# Redesigning a minibinder for thymidylate kinase

The target was thymidylate kinase from Magnetococcales.

Target sequence: MIPAPATKVTEGCKKGRFITLEGGEGVGKSTQGRLLAAELANRHGVEVVLTREPGGCPLAEKIRELVVTGPPGGLGARAELLLMLAARAEHWRERIRPALDRGAWVVCDRFHDSTLAYQGYGRGLDLDWIRQLGQFVLEGEKPDLTLLLMLPVTTGLERATSGRGTPRGLRFEQESLAFHQRIVAGFATMAEREPERFRVIEATGSVTEVFSRISRVVHDRFWSD

Starting binder sequence: MSKKELKKKISVSFFFDDPEEFEEFYKELGFSDEEIKELLKEEIEELKENGYDAEEWEEYLKR

Structure prediction before any mutation:
């Protein structure tokens, strides 16, 4: 007895796809996120929500201000973690989950992998605990695709601190080189552990060159066999 | 896709920190100056309804 052919309908049960962009400072996530959202809507005709973390909804944006501003050490690591997770819980509830449930795609600049990278590898907090908290906050869901943009740490930091797109000395940008090296190594380790979800994107070259790599990866993942 | 359909297909959820980037994004998508002014007004209203300072965005709209 052959089961009923529900592959098209089953695939459509969650029509929206959740794509995150990750990476250290200065790798171009915001620019590439904008370009990806435009391409998805214009070329592929899907509804897209373009958002970011920490933040992305009214309450989460207030939490963002607490976490990303001020001097290093002005916020304890455990409090930092809990604020990131609280912001994520509200962002998930208010914007991301409703969008995905209606079949919209979500393009999000930073997500839970950033918390593993920054609070886990960077601050030294327990990775398994952070993963469990992520499952709780996200009700067991995870991104369909995570685009990890990679540059040498020093190149990314130089872009972040000299660019007009990030003129303020944000708290994380003020951390030591060693901190940022742990974060970039942490992202690489995460990508190795989940090769089905992560795609590593070389972030060298022009904006257009990087976007062509992203576009190819996204197209191959969702519109090819 | 027409610009009307594209407007229905993209929403921005607090992605942009400043109004110049917001405007540039929609210009690259082919929106008119008048359409972008309406989108800026909607963004300003959302900021104010949620208790945020929209002064920078309001100043930008005046130009």

Every structure here, and every verdict on whether a substitution helped binding, was computed rather than measured.

## Round 1: F14Y

What F14Y produced was tighter predicted binding, and it became the baseline. Like the phenylalanine before it, the binder's Tyr14 lay against target Gly56, Cys57, Pro58 and Glu61, so its own contacts did not explain the gain. Nearby, binder Ser13 lost several hydrogen bonds, while Ser11 gained one to target Arg95.

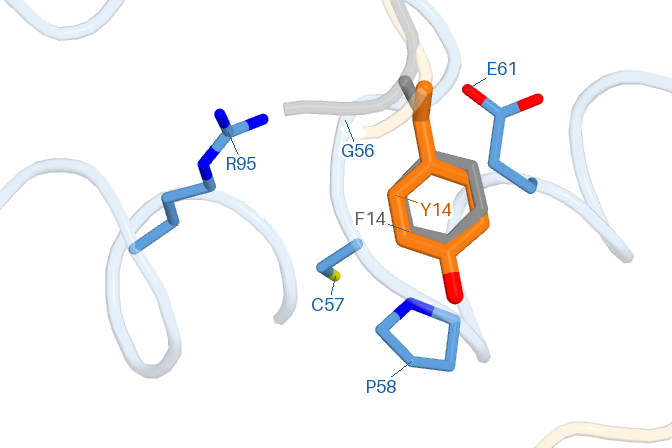
F14Y, with the old side chain gray, the new one orange, and target Gly56, Cys57, Pro58, Glu61 and Arg95 blue. The close-ups each come from a single predicted structure, whose polar contacts are dashed; the text follows the consensus of the predictions, so the two can differ.

## Round 2: M1Q

In the M1Q variant, predicted recognition of the target about equaled the baseline's. The binder's first residue let go of target Gly45, and its Lys9 settled there instead, perhaps compensating. Met1 stayed.

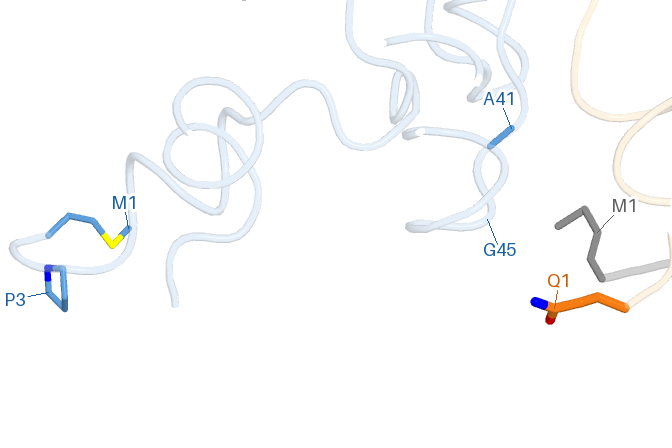
M1Q, with target Met1, Pro3, Ala41 and Gly45.

## Round 3: N50L

N50L was expected to weaken the complex, and it was dropped. Both side chains, in the binder's third helix, rested on target Pro58, so the extra hydrophobic surface found no new partner. Binder Met1 left target Gly45, but the contacts offered no clear cause.

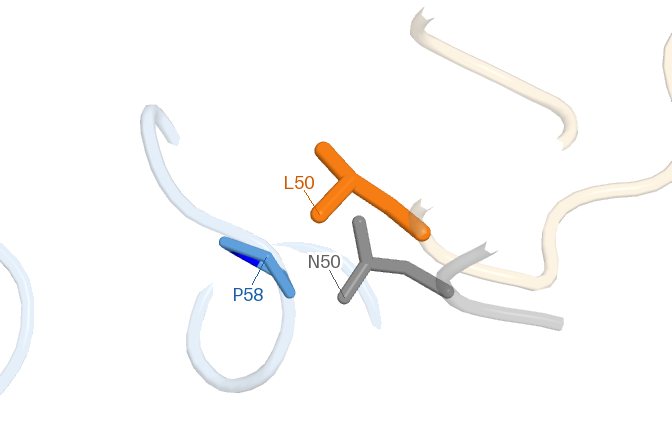
N50L, with target Pro58.

## Round 4: S13R and F15R

After S13R and F15R, the binder was predicted to bind far more loosely, and neither was kept. Its Phe15 had nestled against target Ser30, Leu50, Thr51 and Arg52, whereas Arg15 only grazed Arg52. Binder Arg13 sat near target Arg95 and Arg102, and the pose shifted. Lost packing and charge repulsion may both have contributed.

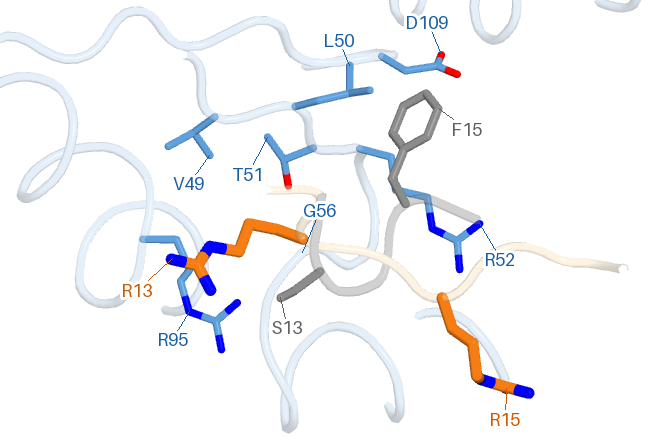
S13R and F15R, with target Leu50, Thr51, Arg52 and Arg95.

## Round 5: L6Y

Taken on its own, L6Y appeared binding-neutral in the model. Leu6, in the binder's first helix, packed against target Ala41 and Asn42, which tyrosine only brushed. Hydrogen bonds around binder Ser13 rearranged, possibly offsetting the looser fit. The baseline stood.

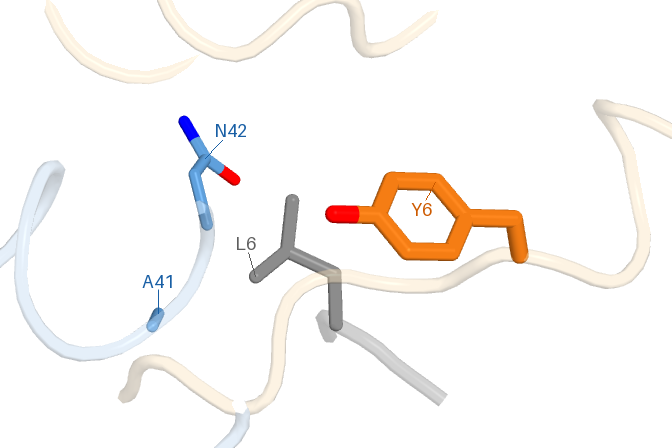
L6Y, with target Ala41 and Asn42 and the old binder laid onto the new pose.

## Round 6: Y52V

Variant Y52V brought a predicted gain in affinity and joined F14Y in the baseline. Tyr52, in a binder loop, had hydrogen-bonded to the backbone of target Pro58 and Lys62, while valine merely skimmed Glu61. Why would less contact help? One possibility was the new salt bridge between binder Asp17 and target Arg64.

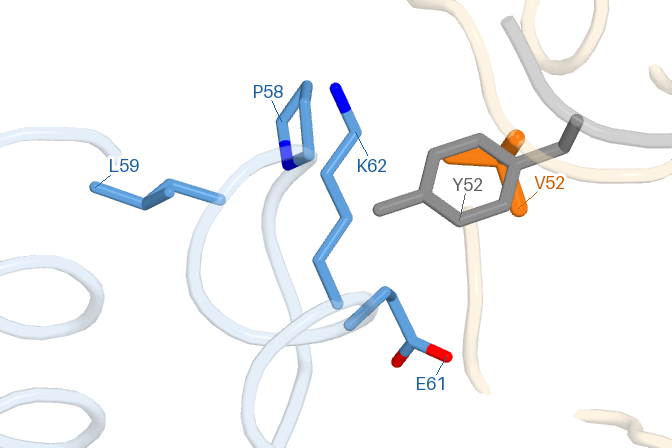
Y52V, with target Pro58, Leu59, Glu61 and Lys62.

## Round 7: F15Y and F16L

What F15Y and F16L produced together was much weaker predicted binding, so both were discarded. Binder Tyr15 hydrogen-bonded to the backbone of target Lys29 and Ser30 but lost Arg52. Binder Leu16 still met target Arg34, though without a ring to lay against it. Either substitution could have been responsible.

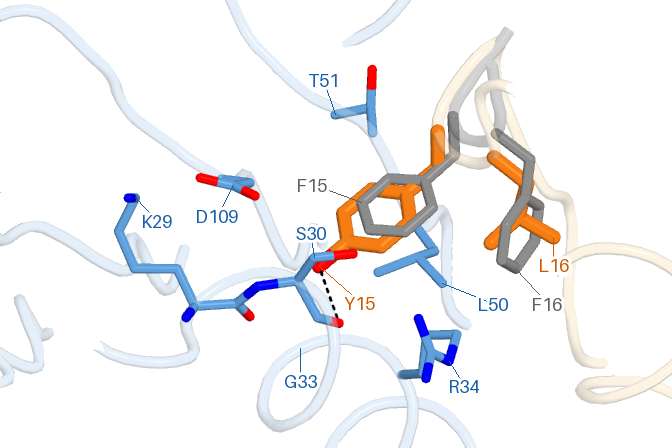
F15Y and F16L, with target Lys29, Ser30, Arg34, Leu50 and Asp109.

## Round 8: F15E

In the F15E variant, modelled recognition was far poorer than in the baseline, which stood. Glutamate formed a salt bridge with target Arg34 but gave up Ser30, Thr51 and Arg52, and approached the like charge of Asp109. The ion pair apparently could not repay the loss of the ring.

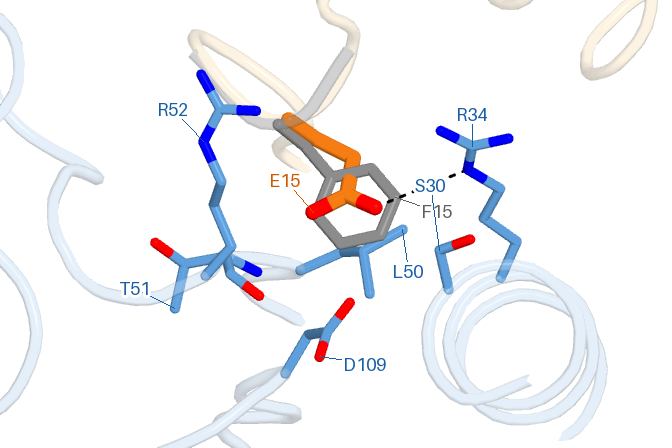
F15E, with target Ser30, Arg34, Leu50, Arg52 and Asp109.

## Round 9: E21S

E21S was expected to leave the complex essentially unchanged and was not adopted. Glu21, in the binder's second helix, had a salt bridge to target Arg164, while serine made no lasting contact. That bridge seemed dispensable, as ion pairs competing with water often are.

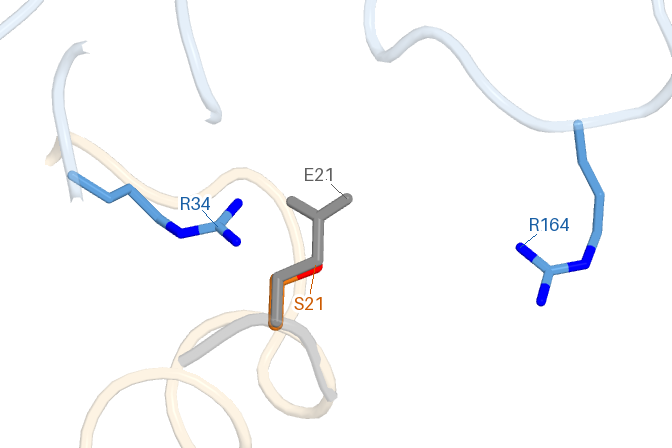
E21S, with target Arg34 and Arg164.

## Round 10: M1L

After M1L, the binder was predicted to bind about as before. Methionine had lightly touched target Ala41 and Gly45, and leucine was just as tentative with Ala41 and Asn42. The terminus again seemed to matter little, and Met1 remained.

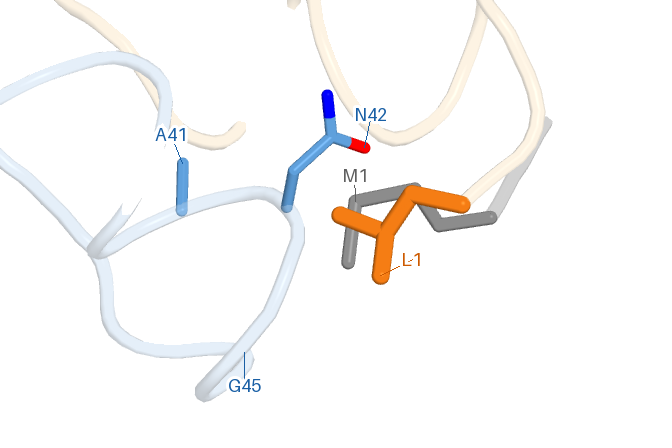
M1L, with target Ala41, Asn42 and Gly45.

## Round 11: E56F

By itself, E56F appeared neutral for predicted binding and was set aside. Neither side chain, in the binder's fourth helix, held a steady contact with the target, which probably explained why so large a chemical change went unnoticed.

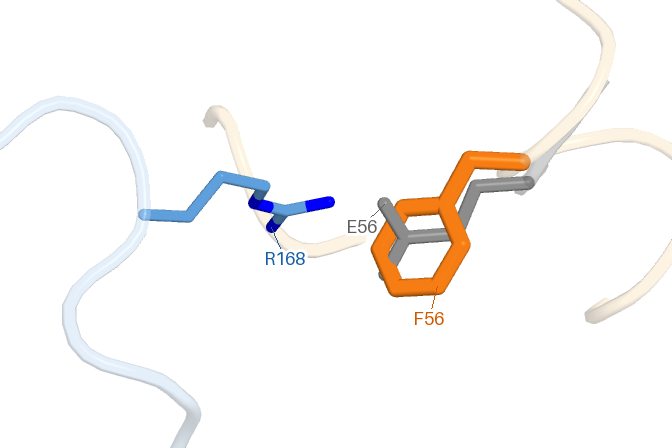
E56F, with target Arg168.

## Round 12: F16Y

Variant F16Y showed a large loss in computed affinity and was rejected. Both rings lay against target Arg34, but the binder's Ser11 and Ser13 lost their hydrogen bonds to target Arg95. Those had also vanished harmlessly with L6Y, so the contacts left the loss unexplained. Perhaps the added hydroxyl was hard to accommodate.

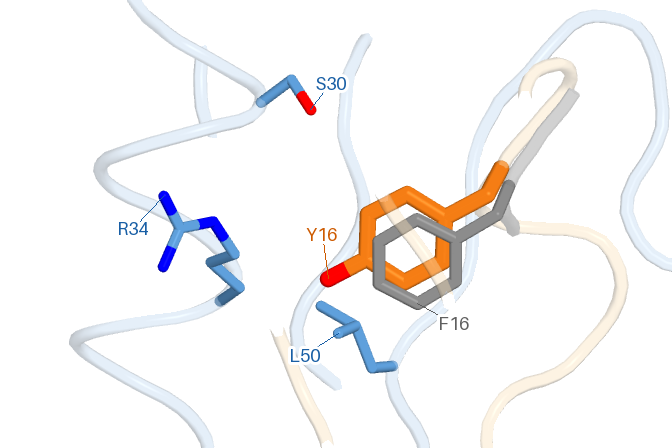
F16Y, with target Ser30, Arg34 and Leu50.

## Round 13: Y14M and N50I

What Y14M and N50I produced was far weaker modelled binding, and neither went forward. Binder Met14 kept the tyrosine's partners, and Ile50 added target Lys62 to Pro58, while contacts along the binder's strand shifted. Losing the ring may have hurt, but replacing Asn50 had already proved costly once, so the blame could not be assigned.

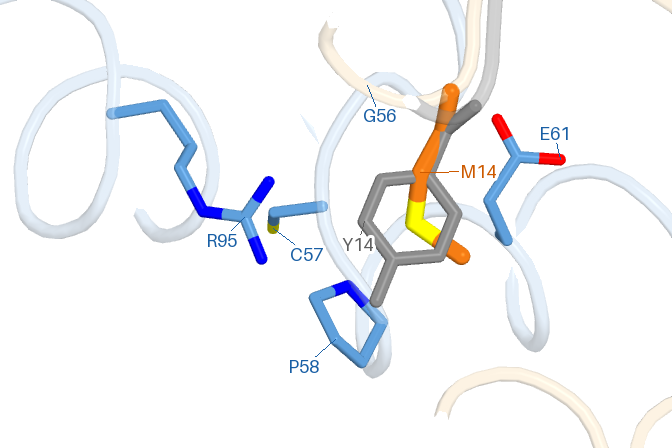
Y14M, with target Gly56, Cys57, Pro58, Glu61 and Arg95.

## Round 14: I10N

In the I10N variant, predicted recognition fell far below the baseline's. Ile10, on the binder's strand, had rested against target Ala41, whereas Asn10 made a backbone hydrogen bond to Arg95. Binder Lys9 also lost its bonds to target Gly45 and Val48. The hydrophobic side chain probably held the strand in place, and it was retained.

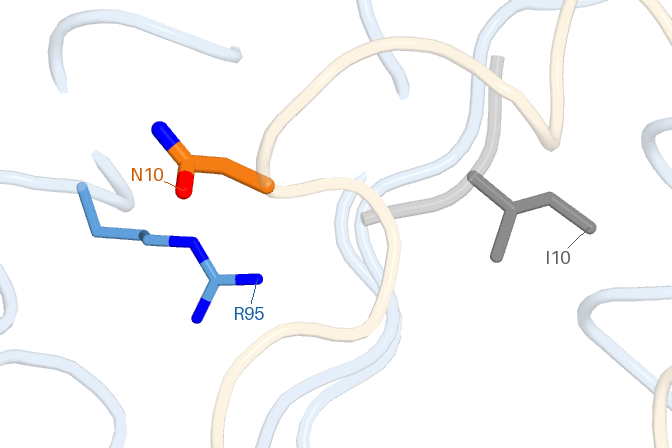
I10N, with target Arg95 and the old binder laid onto the new pose.

## Round 15: F15Q

F15Q was expected to weaken the complex greatly, so Phe15 stayed. Of the ring's target partners, glutamine kept only Leu50. Because glutamine is neutral, this suggested that lost aromatic packing, beyond any charge repulsion, had also hurt the arginine and glutamate variants.

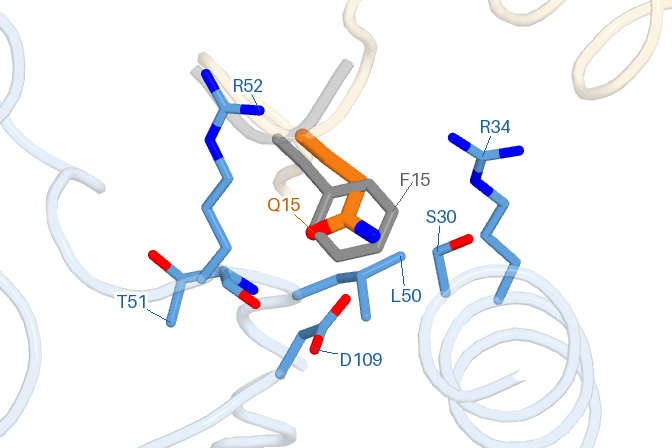
F15Q, with target Ser30, Arg34, Leu50, Thr51 and Arg52.

## Round 16: L6S

After L6S, the binder was predicted to bind more loosely, and the baseline held. Serine gave up the leucine's contacts with target Ala41 and Asn42. Since tyrosine had been tolerated, this position seemed to need enough bulk to reach the target's helix.

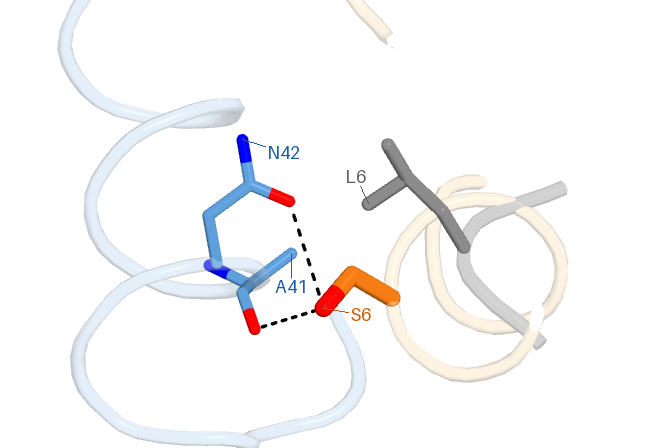
L6S, with target Ala41 and Asn42.

## Round 17: K3P and S13N

Taken together, K3P and S13N appeared to favor binding in the model, and both were kept. Binder position 3 had no stable target contact before or after. Ser13 had offered only a backbone hydrogen bond to target Arg95. Asn13 also bonded to Arg95, paired with the backbone of target Leu50 and packed against Thr51 and Gly56. That made S13N the more plausible contributor, though neither was tested alone.

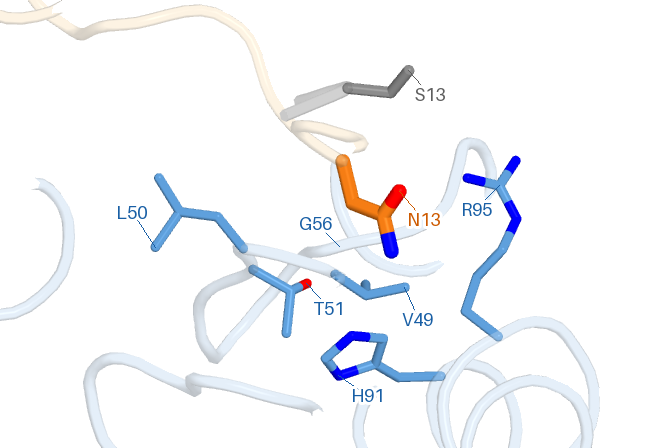
S13N, with target Leu50, Thr51, Gly56 and Arg95.

## The resulting design

The best design carried K3P, S13N, F14Y and Y52V. It was predicted to bind far better than the start, with a confidently modelled interface.

Final sequence: MSPKELKKKISVNYFFDDPEEFEEFYKELGFSDEEIKELLKEEIEELKENGVDAEEWEEYLKR

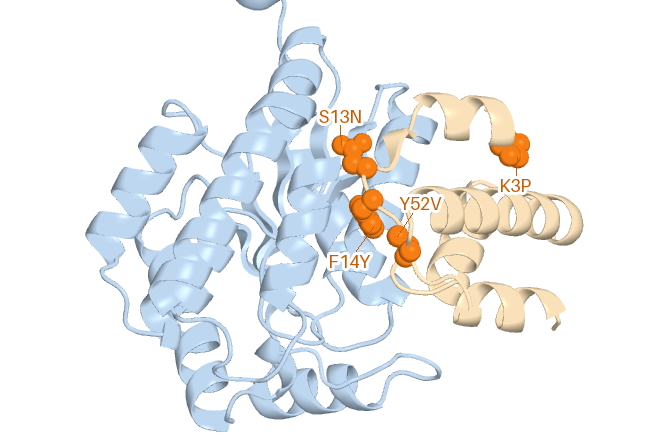
The final complex, with the target pale blue, the binder pale orange and the substituted side chains as orange spheres.

## What this target wants from a binder

The predictions favored a binder strand paired with the backbone of target Val48 and Leu50, supported by hydrophobic Ile10 and a bulky residue at position 6 against the target's helix around Ala41. At binder position 13, neutral, polar asparagine suited target Arg95, whereas arginine brought like charges together, though each was tried only in a pair.

They also favored an aromatic binder loop, with tyrosine at 14 and phenylalanine at 15 and 16. Every variant replacing Phe15 or Phe16 fared far worse, even with tyrosine. Phe15's exact role remained uncertain, because it was absent from the final model's contacts, where Tyr14 lay against target Leu50, Thr51 and Arg52.

Around that loop, binder Asp17 paired with target Arg52, and binder Glu21 and Glu24 with target Arg34. The predictions preferred valine to tyrosine at binder position 52 and asparagine to leucine at 50, and were indifferent to the substitutions at 1, 21 and 56. Above all, they argued against a polar residue at 10 and against disturbing the phenylalanines at 15 and 16, even for a new hydrogen bond or salt bridge.